# Side-chain changes in a minibinder against Sortase

Target, Sortase: MKISIPNLLYHGSDVIVEKPDIHAGKPRHDFGKGFYLTTDINQAAKWSKHKIKINSSKLKQNPYNILISKYVFDTNQFYSLRVKIFDHVSEDWLNYIIKNRKNIDFALNTDYDLVIGPVVDGANSWEALALYSNGTISFEKAISRLKPENLTDQWAFKTQNSINCLKYGGVFYEEK

Starting binder: LILKSFNLKNIKEMLKELKKLYKIAKKLPLEELKNIIYTIDFAMEILGYMEEPETPELIKQSQKYYDLFKKVYNKKKAAQ

Here is the predicted structure of the unmutated complex.
């Protein structure tokens, strides 16, 4: 997978995010604490539907099925950032995800401003990662369950320096 | 508190363990409280991907303990 530097990134959530705040976020995600964007609007829609579903179960009603915040990324500043790129599904990528998911101190580190790589989503994918992590299945069996040929990207913005490269570009939404 | 794999059985077991842990939550170190909150948040994330009929209730129960442990964490942190 070749990574091109995109102009437009999407954030799917249950709210519109005009000003991202890395200090308000929860620490547990694939690449640790950060503000998560994707180049794929359909992936952002999946994230939005998921977040809205969880929060509706917490008694908060949301008038939207999909809420996506859009951002223009300042590509000129990309080369000033400390960036980690996973350009394909690999054991290093999988181990990095597992370490962030199991170790809060590692998840909170800011060794990189920005981490880019394939998305891991879905309950079946998380079960495969857990079984791999505890030694029950091999890397090869874990990867076969992740369906690596169809994975989208995720961009974890981990520092204010990386957030400063984003300019709010409006919203896409679908009402209930 | 350890969530060994991400299925309904283990999430239900996690909720039973959280009930026991909450009884002593004020005595737990800040680092352990952080890890409990972190585990509950991840469990709720995983539950959101599941389609079983029990999932909305399990999310509600998980959110209850998240809020309870978060209160203890915030109070203990403020006292330092």
């Amino acid at each position: 997978m070749k990574i091109s530097i995109p102009n437009l990134l999407y954030h799917g959530s249950d709210v519109i995010v005009e000003k991202p705040d890395i200090h308000a976020g929860k620490p547990r995600h694939d690449f640790g604490k950060g503000f998560y964007l994707t180049t794929d609007i359909n992936q952002a829609a999946k994230w939005s539907k998921h977040k809205i579903k969880i929060n509706s179960s917490k008694l908060k009603q949301n008038p939207y099925n999909i809420l996506i915040s859009k951002y223009v990324f300042d590509t000129n500043q990309f080369y000033s950032l400390r960036v980690k790129i996973f350009d394909h599904v690999s054991e290093d990528w999988l181990n990095y995800i597992i370490k962030n998911r199991k170790n809060i101190d590692f998840a909170l580190n800011t060794d990189y401003d920005l981490v880019i790589g394939p998305v891991v989503d879905g309950a079946n994918s998380w079960e495969a990662l857990a079984l791999y992590s505890n030694g029950t299945i091999s890397f090869e069996k874990a990867i076969s369950r992740l369906k690596p040929e169809n994975l989208t990207d995720q961009w974890a913005f981990k520092t204010q320096n990386s957030i400063n490269c984003l300019k709010y570009g409006g919203v896409f939404y679908e009402e209930k | 508190l350890i969530l060994k794999s991400f299925n309904l059985k283990n999430i239900k077991e996690m909720l039973k363990e959280l009930k026991k842990l909450y009884k002593i939550a004020k005595k737990l170190p800040l680092e352990e409280l952080k890890n409990i909150i972190y585990t509950i948040d991840f469990a709720m994330e995983i539950l959101g991907y599941m389609e079983e009929p029990e999932t909305p209730e399990l999310i509600k129960q998980s959110q209850k303990y998240y809020d309870l442990f978060k209160k203890v964490y915030n109070k203990k942190k403020a006292a330092q």

All structures and binding outcomes described here were computed rather than measured.

## Charged positions on and after helix 2

The first round put arginine in place of the binder's Glu51, a loop residue that formed a salt bridge with target Lys53. With this change, the predicted complex was about as tight as before. Arg51 found no lasting partner, suggesting that the bridge was dispensable, and the starting design remained the current lead.

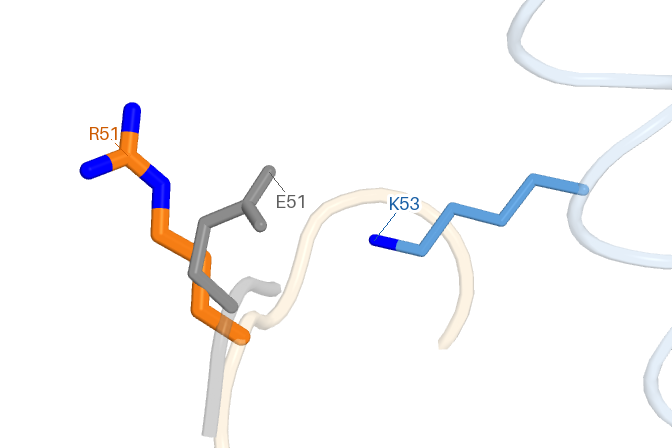
Arginine in place of Glu51 near target Lys53, with the old side chain gray, the new one orange and the target blue. In every panel, a dashed line is a polar contact in that particular model; the text counts only contacts that most of the models share.

Next came glutamate in place of Lys34, a helix 2 residue with no stable target contact. The prediction was that this greatly strengthened binding, and the variant became the current lead. Glu34 only grazed target Arg28, Lys102 and Ile104, so the likely benefit was electrostatic: a negative charge replaced a positive one beside two basic residues.

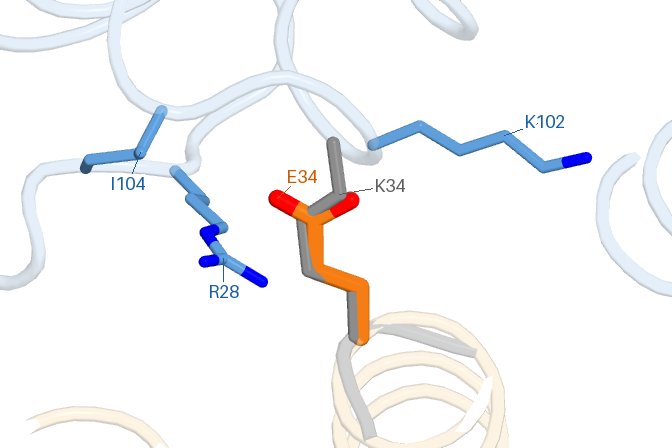
Glutamate in place of Lys34 near target Arg28, Lys102 and Ile104, with the old binder laid onto the new pose.

## The binding face of helix 2

One round combined leucine in place of Glu45 with glutamine in place of Tyr49. Glu45 had touched target Trp126 and made a backbone hydrogen bond to target His50. Tyr49 had rested against target His50, Gly122, Ala123 and Trp126, hydrogen-bonding to Asp121 and the Gly122 backbone. The modelled effect was a looser hold. Leu45 kept only the Trp126 contact, while Gln49 bonded to the Ala123 backbone but lost His50 and Asp121. The missing hydrogen bonds may have mattered, though neither change could be blamed alone.

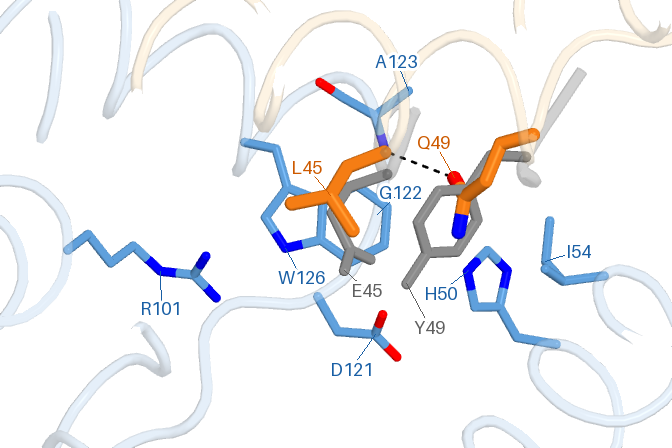
Leucine in place of Glu45 and glutamine in place of Tyr49, near target His50, Asp121, Ala123 and Trp126.

Another pairing put asparagine in place of Tyr38 and glutamine in place of Glu45. Tyr38 had lain against target Arg101, Lys102 and Ser133, hydrogen-bonding to the serine. Against the current lead, this variant was predicted to bind far more weakly. Asn38 touched Lys102 and bonded to target Arg28, while Gln45 kept target Trp126 but lost the bond to His50. Removing the ring plausibly cost packing, although the two effects were not separated.

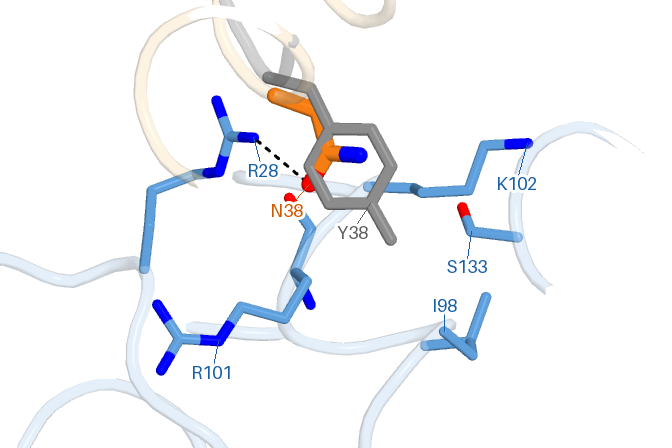
Asparagine in place of Tyr38, near target Arg28, Arg101, Lys102 and Ser133.

Leucine was then tried in place of Tyr49, the residue bonded to target Asp121 and Gly122. When it was introduced, the computed complex was much weaker. Leu49 packed against the same residues as the tyrosine but made neither hydrogen bond, so this site appeared to need polar bonding as well as bulk.

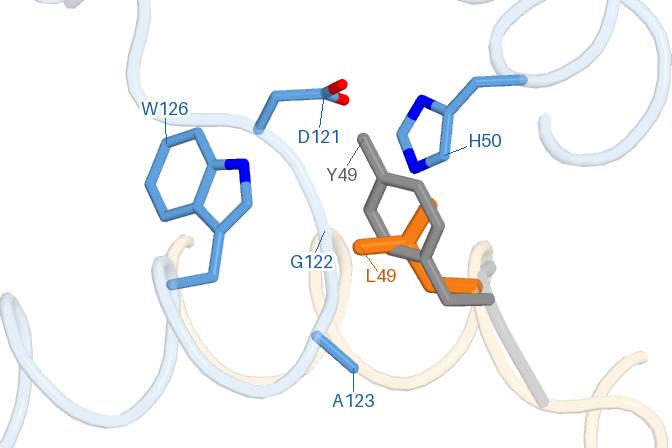
Leucine in place of Tyr49, near target His50, Asp121, Gly122, Ala123 and Trp126.

Valine in place of Ile46 shortened a side chain that touched target Trp126 and Glu127. The expectation from modelling was weaker binding. Val46 reached only Trp126, suggesting that even one carbon mattered to the fit.

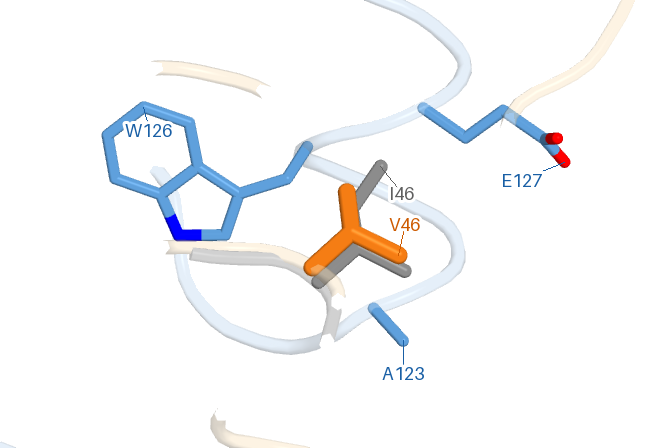
Valine in place of Ile46, near target Ala123, Trp126 and Glu127.

The next change was arginine in place of Tyr38, the ring lying against target Arg101, Lys102 and Ser133. Its predicted effect was a far looser hold. The variant could not be placed reliably, leaving its contacts unknown, but repulsion from the two basic neighbours was a plausible cause.

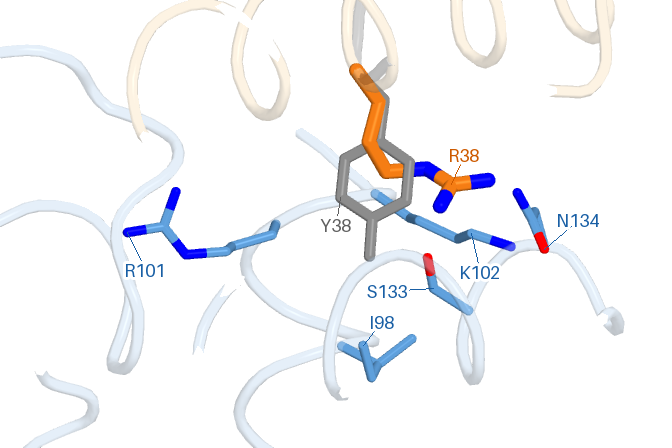
Arginine in place of Tyr38 near target Arg101, Lys102 and Ser133, with the variant laid onto the earlier design's pose.

## The N-terminal loop and helix 3

Aspartate went in place of Phe6, a loop residue that nestled against target Glu127, Ala130 and Leu131 and made a backbone hydrogen bond to Glu127. Compared with the current lead, the variant bound far more weakly in the model. Asp6 held no lasting contact, and binder Leu3 lost its backbone bond to target Asn134. A small acid probably suited neither the nonpolar patch nor nearby Glu127.

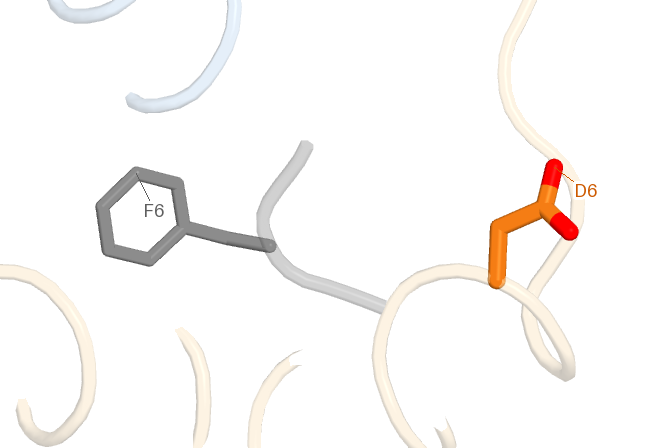
Aspartate in place of Phe6, with the old binder laid onto the new pose.

On helix 3, glutamate took the place of Ile59, which had leaned on target Ile54, Ser57 and Lys58. With it, the predicted complex was weaker. Glu59 merely brushed Ser57, and binder Gln63 lost its hold on Lys58. New hydrogen bonds elsewhere apparently did not repay the lost packing.

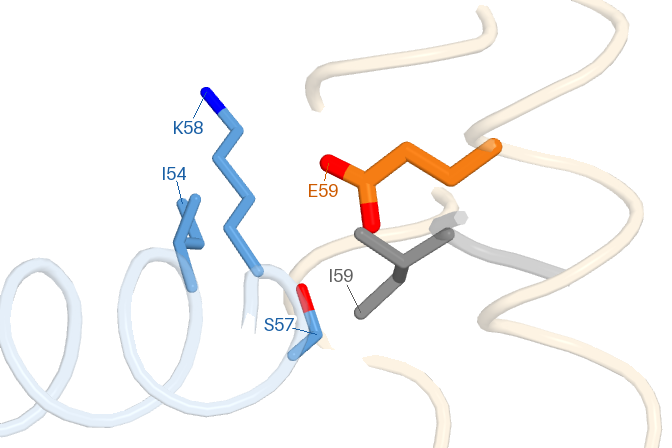
Glutamate in place of Ile59, near target Ile54, Ser57 and Lys58.

Arginine in place of Phe6 again replaced the ring on target Glu127, Ala130 and Leu131. The calculation indicated that this greatly weakened binding. Arg6 lay against target Ala123 and Glu127 but left Ala130 and Leu131, and binder Leu3 and Ile46 lost contacts too. With both charges disfavored, the site seemed to prefer a hydrophobic group.

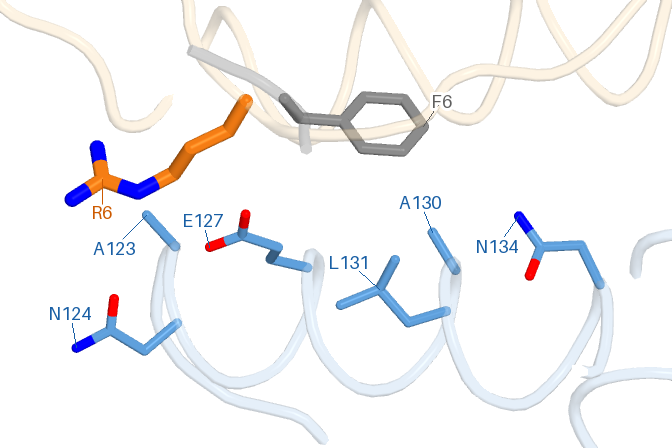
Arginine in place of Phe6, near target Ala123, Glu127, Ala130 and Leu131.

## Loop positions and polar contacts

The following round put lysine in place of Met50 and threonine in place of Lys70. Met50, in a loop, had made a backbone hydrogen bond to target Lys53, while Lys70 on helix 3 had no regular target partner. The computed effect was a tighter hold, and both changes entered the current lead. Lys50 kept the backbone bond, Thr70 stayed unengaged, and binder Lys77 gained contact with target Ile104. These contacts did not clearly explain the gain or assign it to either change.

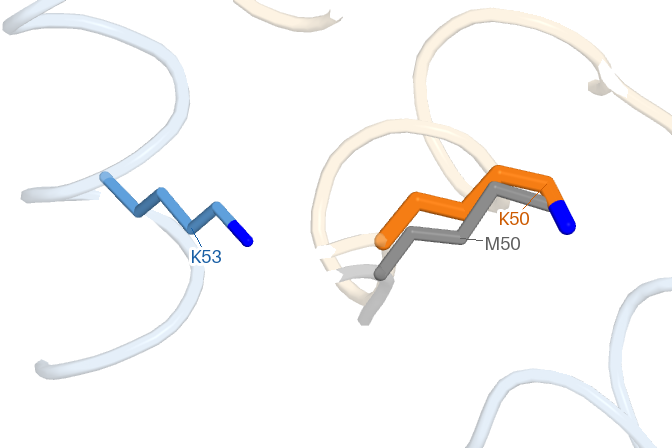
Lysine in place of Met50, near target Lys53.

Lysine in place of Asp41 reversed a helix 2 charge that formed salt bridges with target Lys26 and Arg101. Set beside the current lead, the variant was predicted to bind more weakly. Lys41 lost both bridges and scarcely reached Arg101, probably because like charges now faced each other.

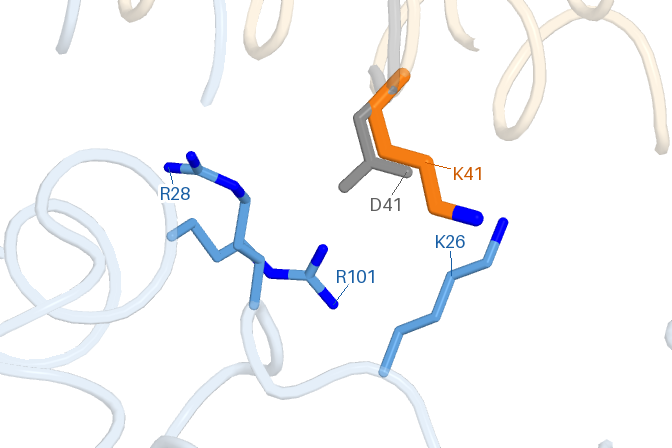
Lysine in place of Asp41, near target Lys26, Arg28 and Arg101.

Threonine went in place of Lys4, a loop residue that skimmed target Leu131 and Thr136. Once it was introduced, the modelled complex was essentially no different, and the change was not kept. Thr4 settled against Thr136, a contact that apparently added little.

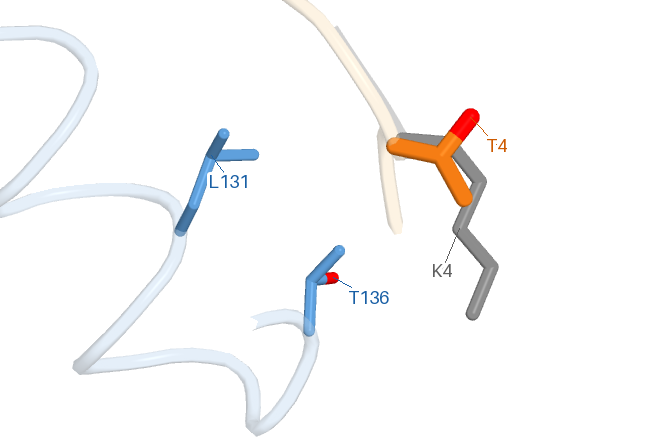
Threonine in place of Lys4, near target Leu131 and Thr136.

## Around target Trp126

Arginine in place of Ile46 altered the residue resting on target Trp126 and Glu127. The prediction was much weaker binding. Arg46 formed a salt bridge with Glu127 but gave up Trp126. Together with the valine result, this suggested that well-fitted nonpolar packing was worth more here than a charge pair.

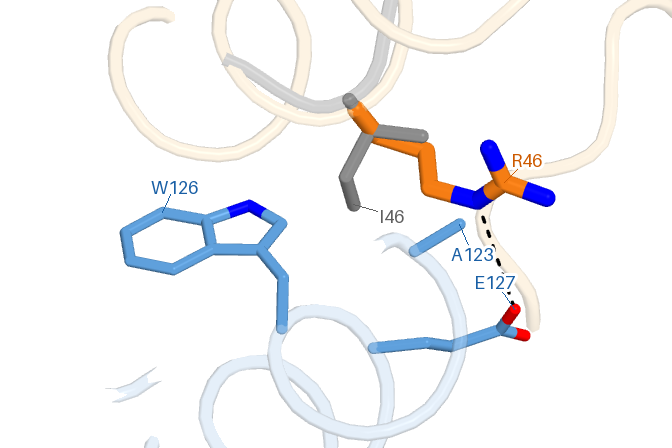
Arginine in place of Ile46, near target Ala123, Trp126 and Glu127.

Alanine went in place of Phe42, a helix 2 residue touching target Trp126, Leu129 and Ala130. The predicted effect was a tighter hold, and the change was kept. Ala42 touched only Trp126. Binder Glu34 and Asn35 now engaged target Lys102, and Tyr38 moved its hydrogen bond from target Ser133 to Arg101, although binder Asp41 lost its bridge to Arg101 and Tyr49 left Trp126. The smaller side chain may have let the helix settle more favorably.

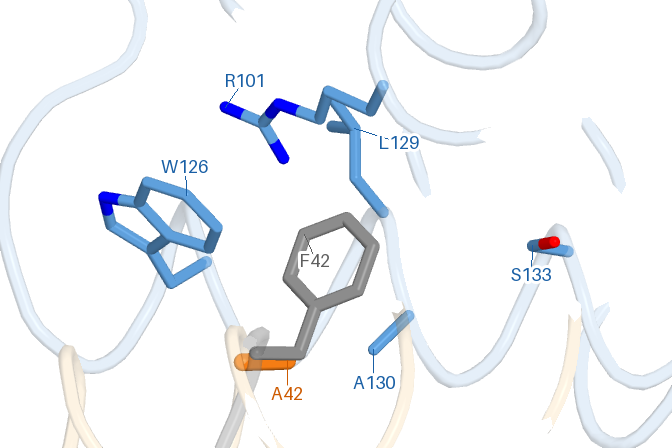
Alanine in place of Phe42, near target Arg101, Trp126, Leu129 and Ala130.

## The whole interface

The best design carried Glu34, Ala42, Lys50 and Thr70. It was predicted to bind far better than the start, with a confidently modelled interface.

Its sequence: LILKSFNLKNIKEMLKELKKLYKIAKKLPLEELENIIYTIDAAMEILGYKEEPETPELIKQSQKYYDLFTKVYNKKKAAQ

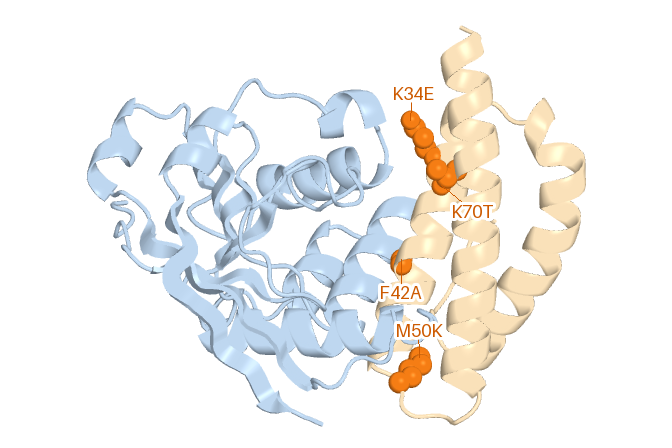
The final complex, with the target pale blue, the binder pale orange and side chains that differ from the start as orange spheres.

Against Sortase, the predictions favored an interface carried by the binder's Phe6, Tyr38, Ile46 and Tyr49, supported by Ile59. Positions 6, 46 and 59 suited hydrophobic side chains, while 38 and 49 suited rings that could also hydrogen-bond. Acids were preferred at 34 and 41, facing the target's basic residues, and alanine was preferred over phenylalanine at 42. Lys50 and Thr70 were favored as a pair, and positions 4 and 51 tolerated the changes tried. The predictions argued against charges at 6, 46 or 59, positive side chains at 34, 38 or 41, shortening Ile46, and removing the hydrogen bonds of Tyr49.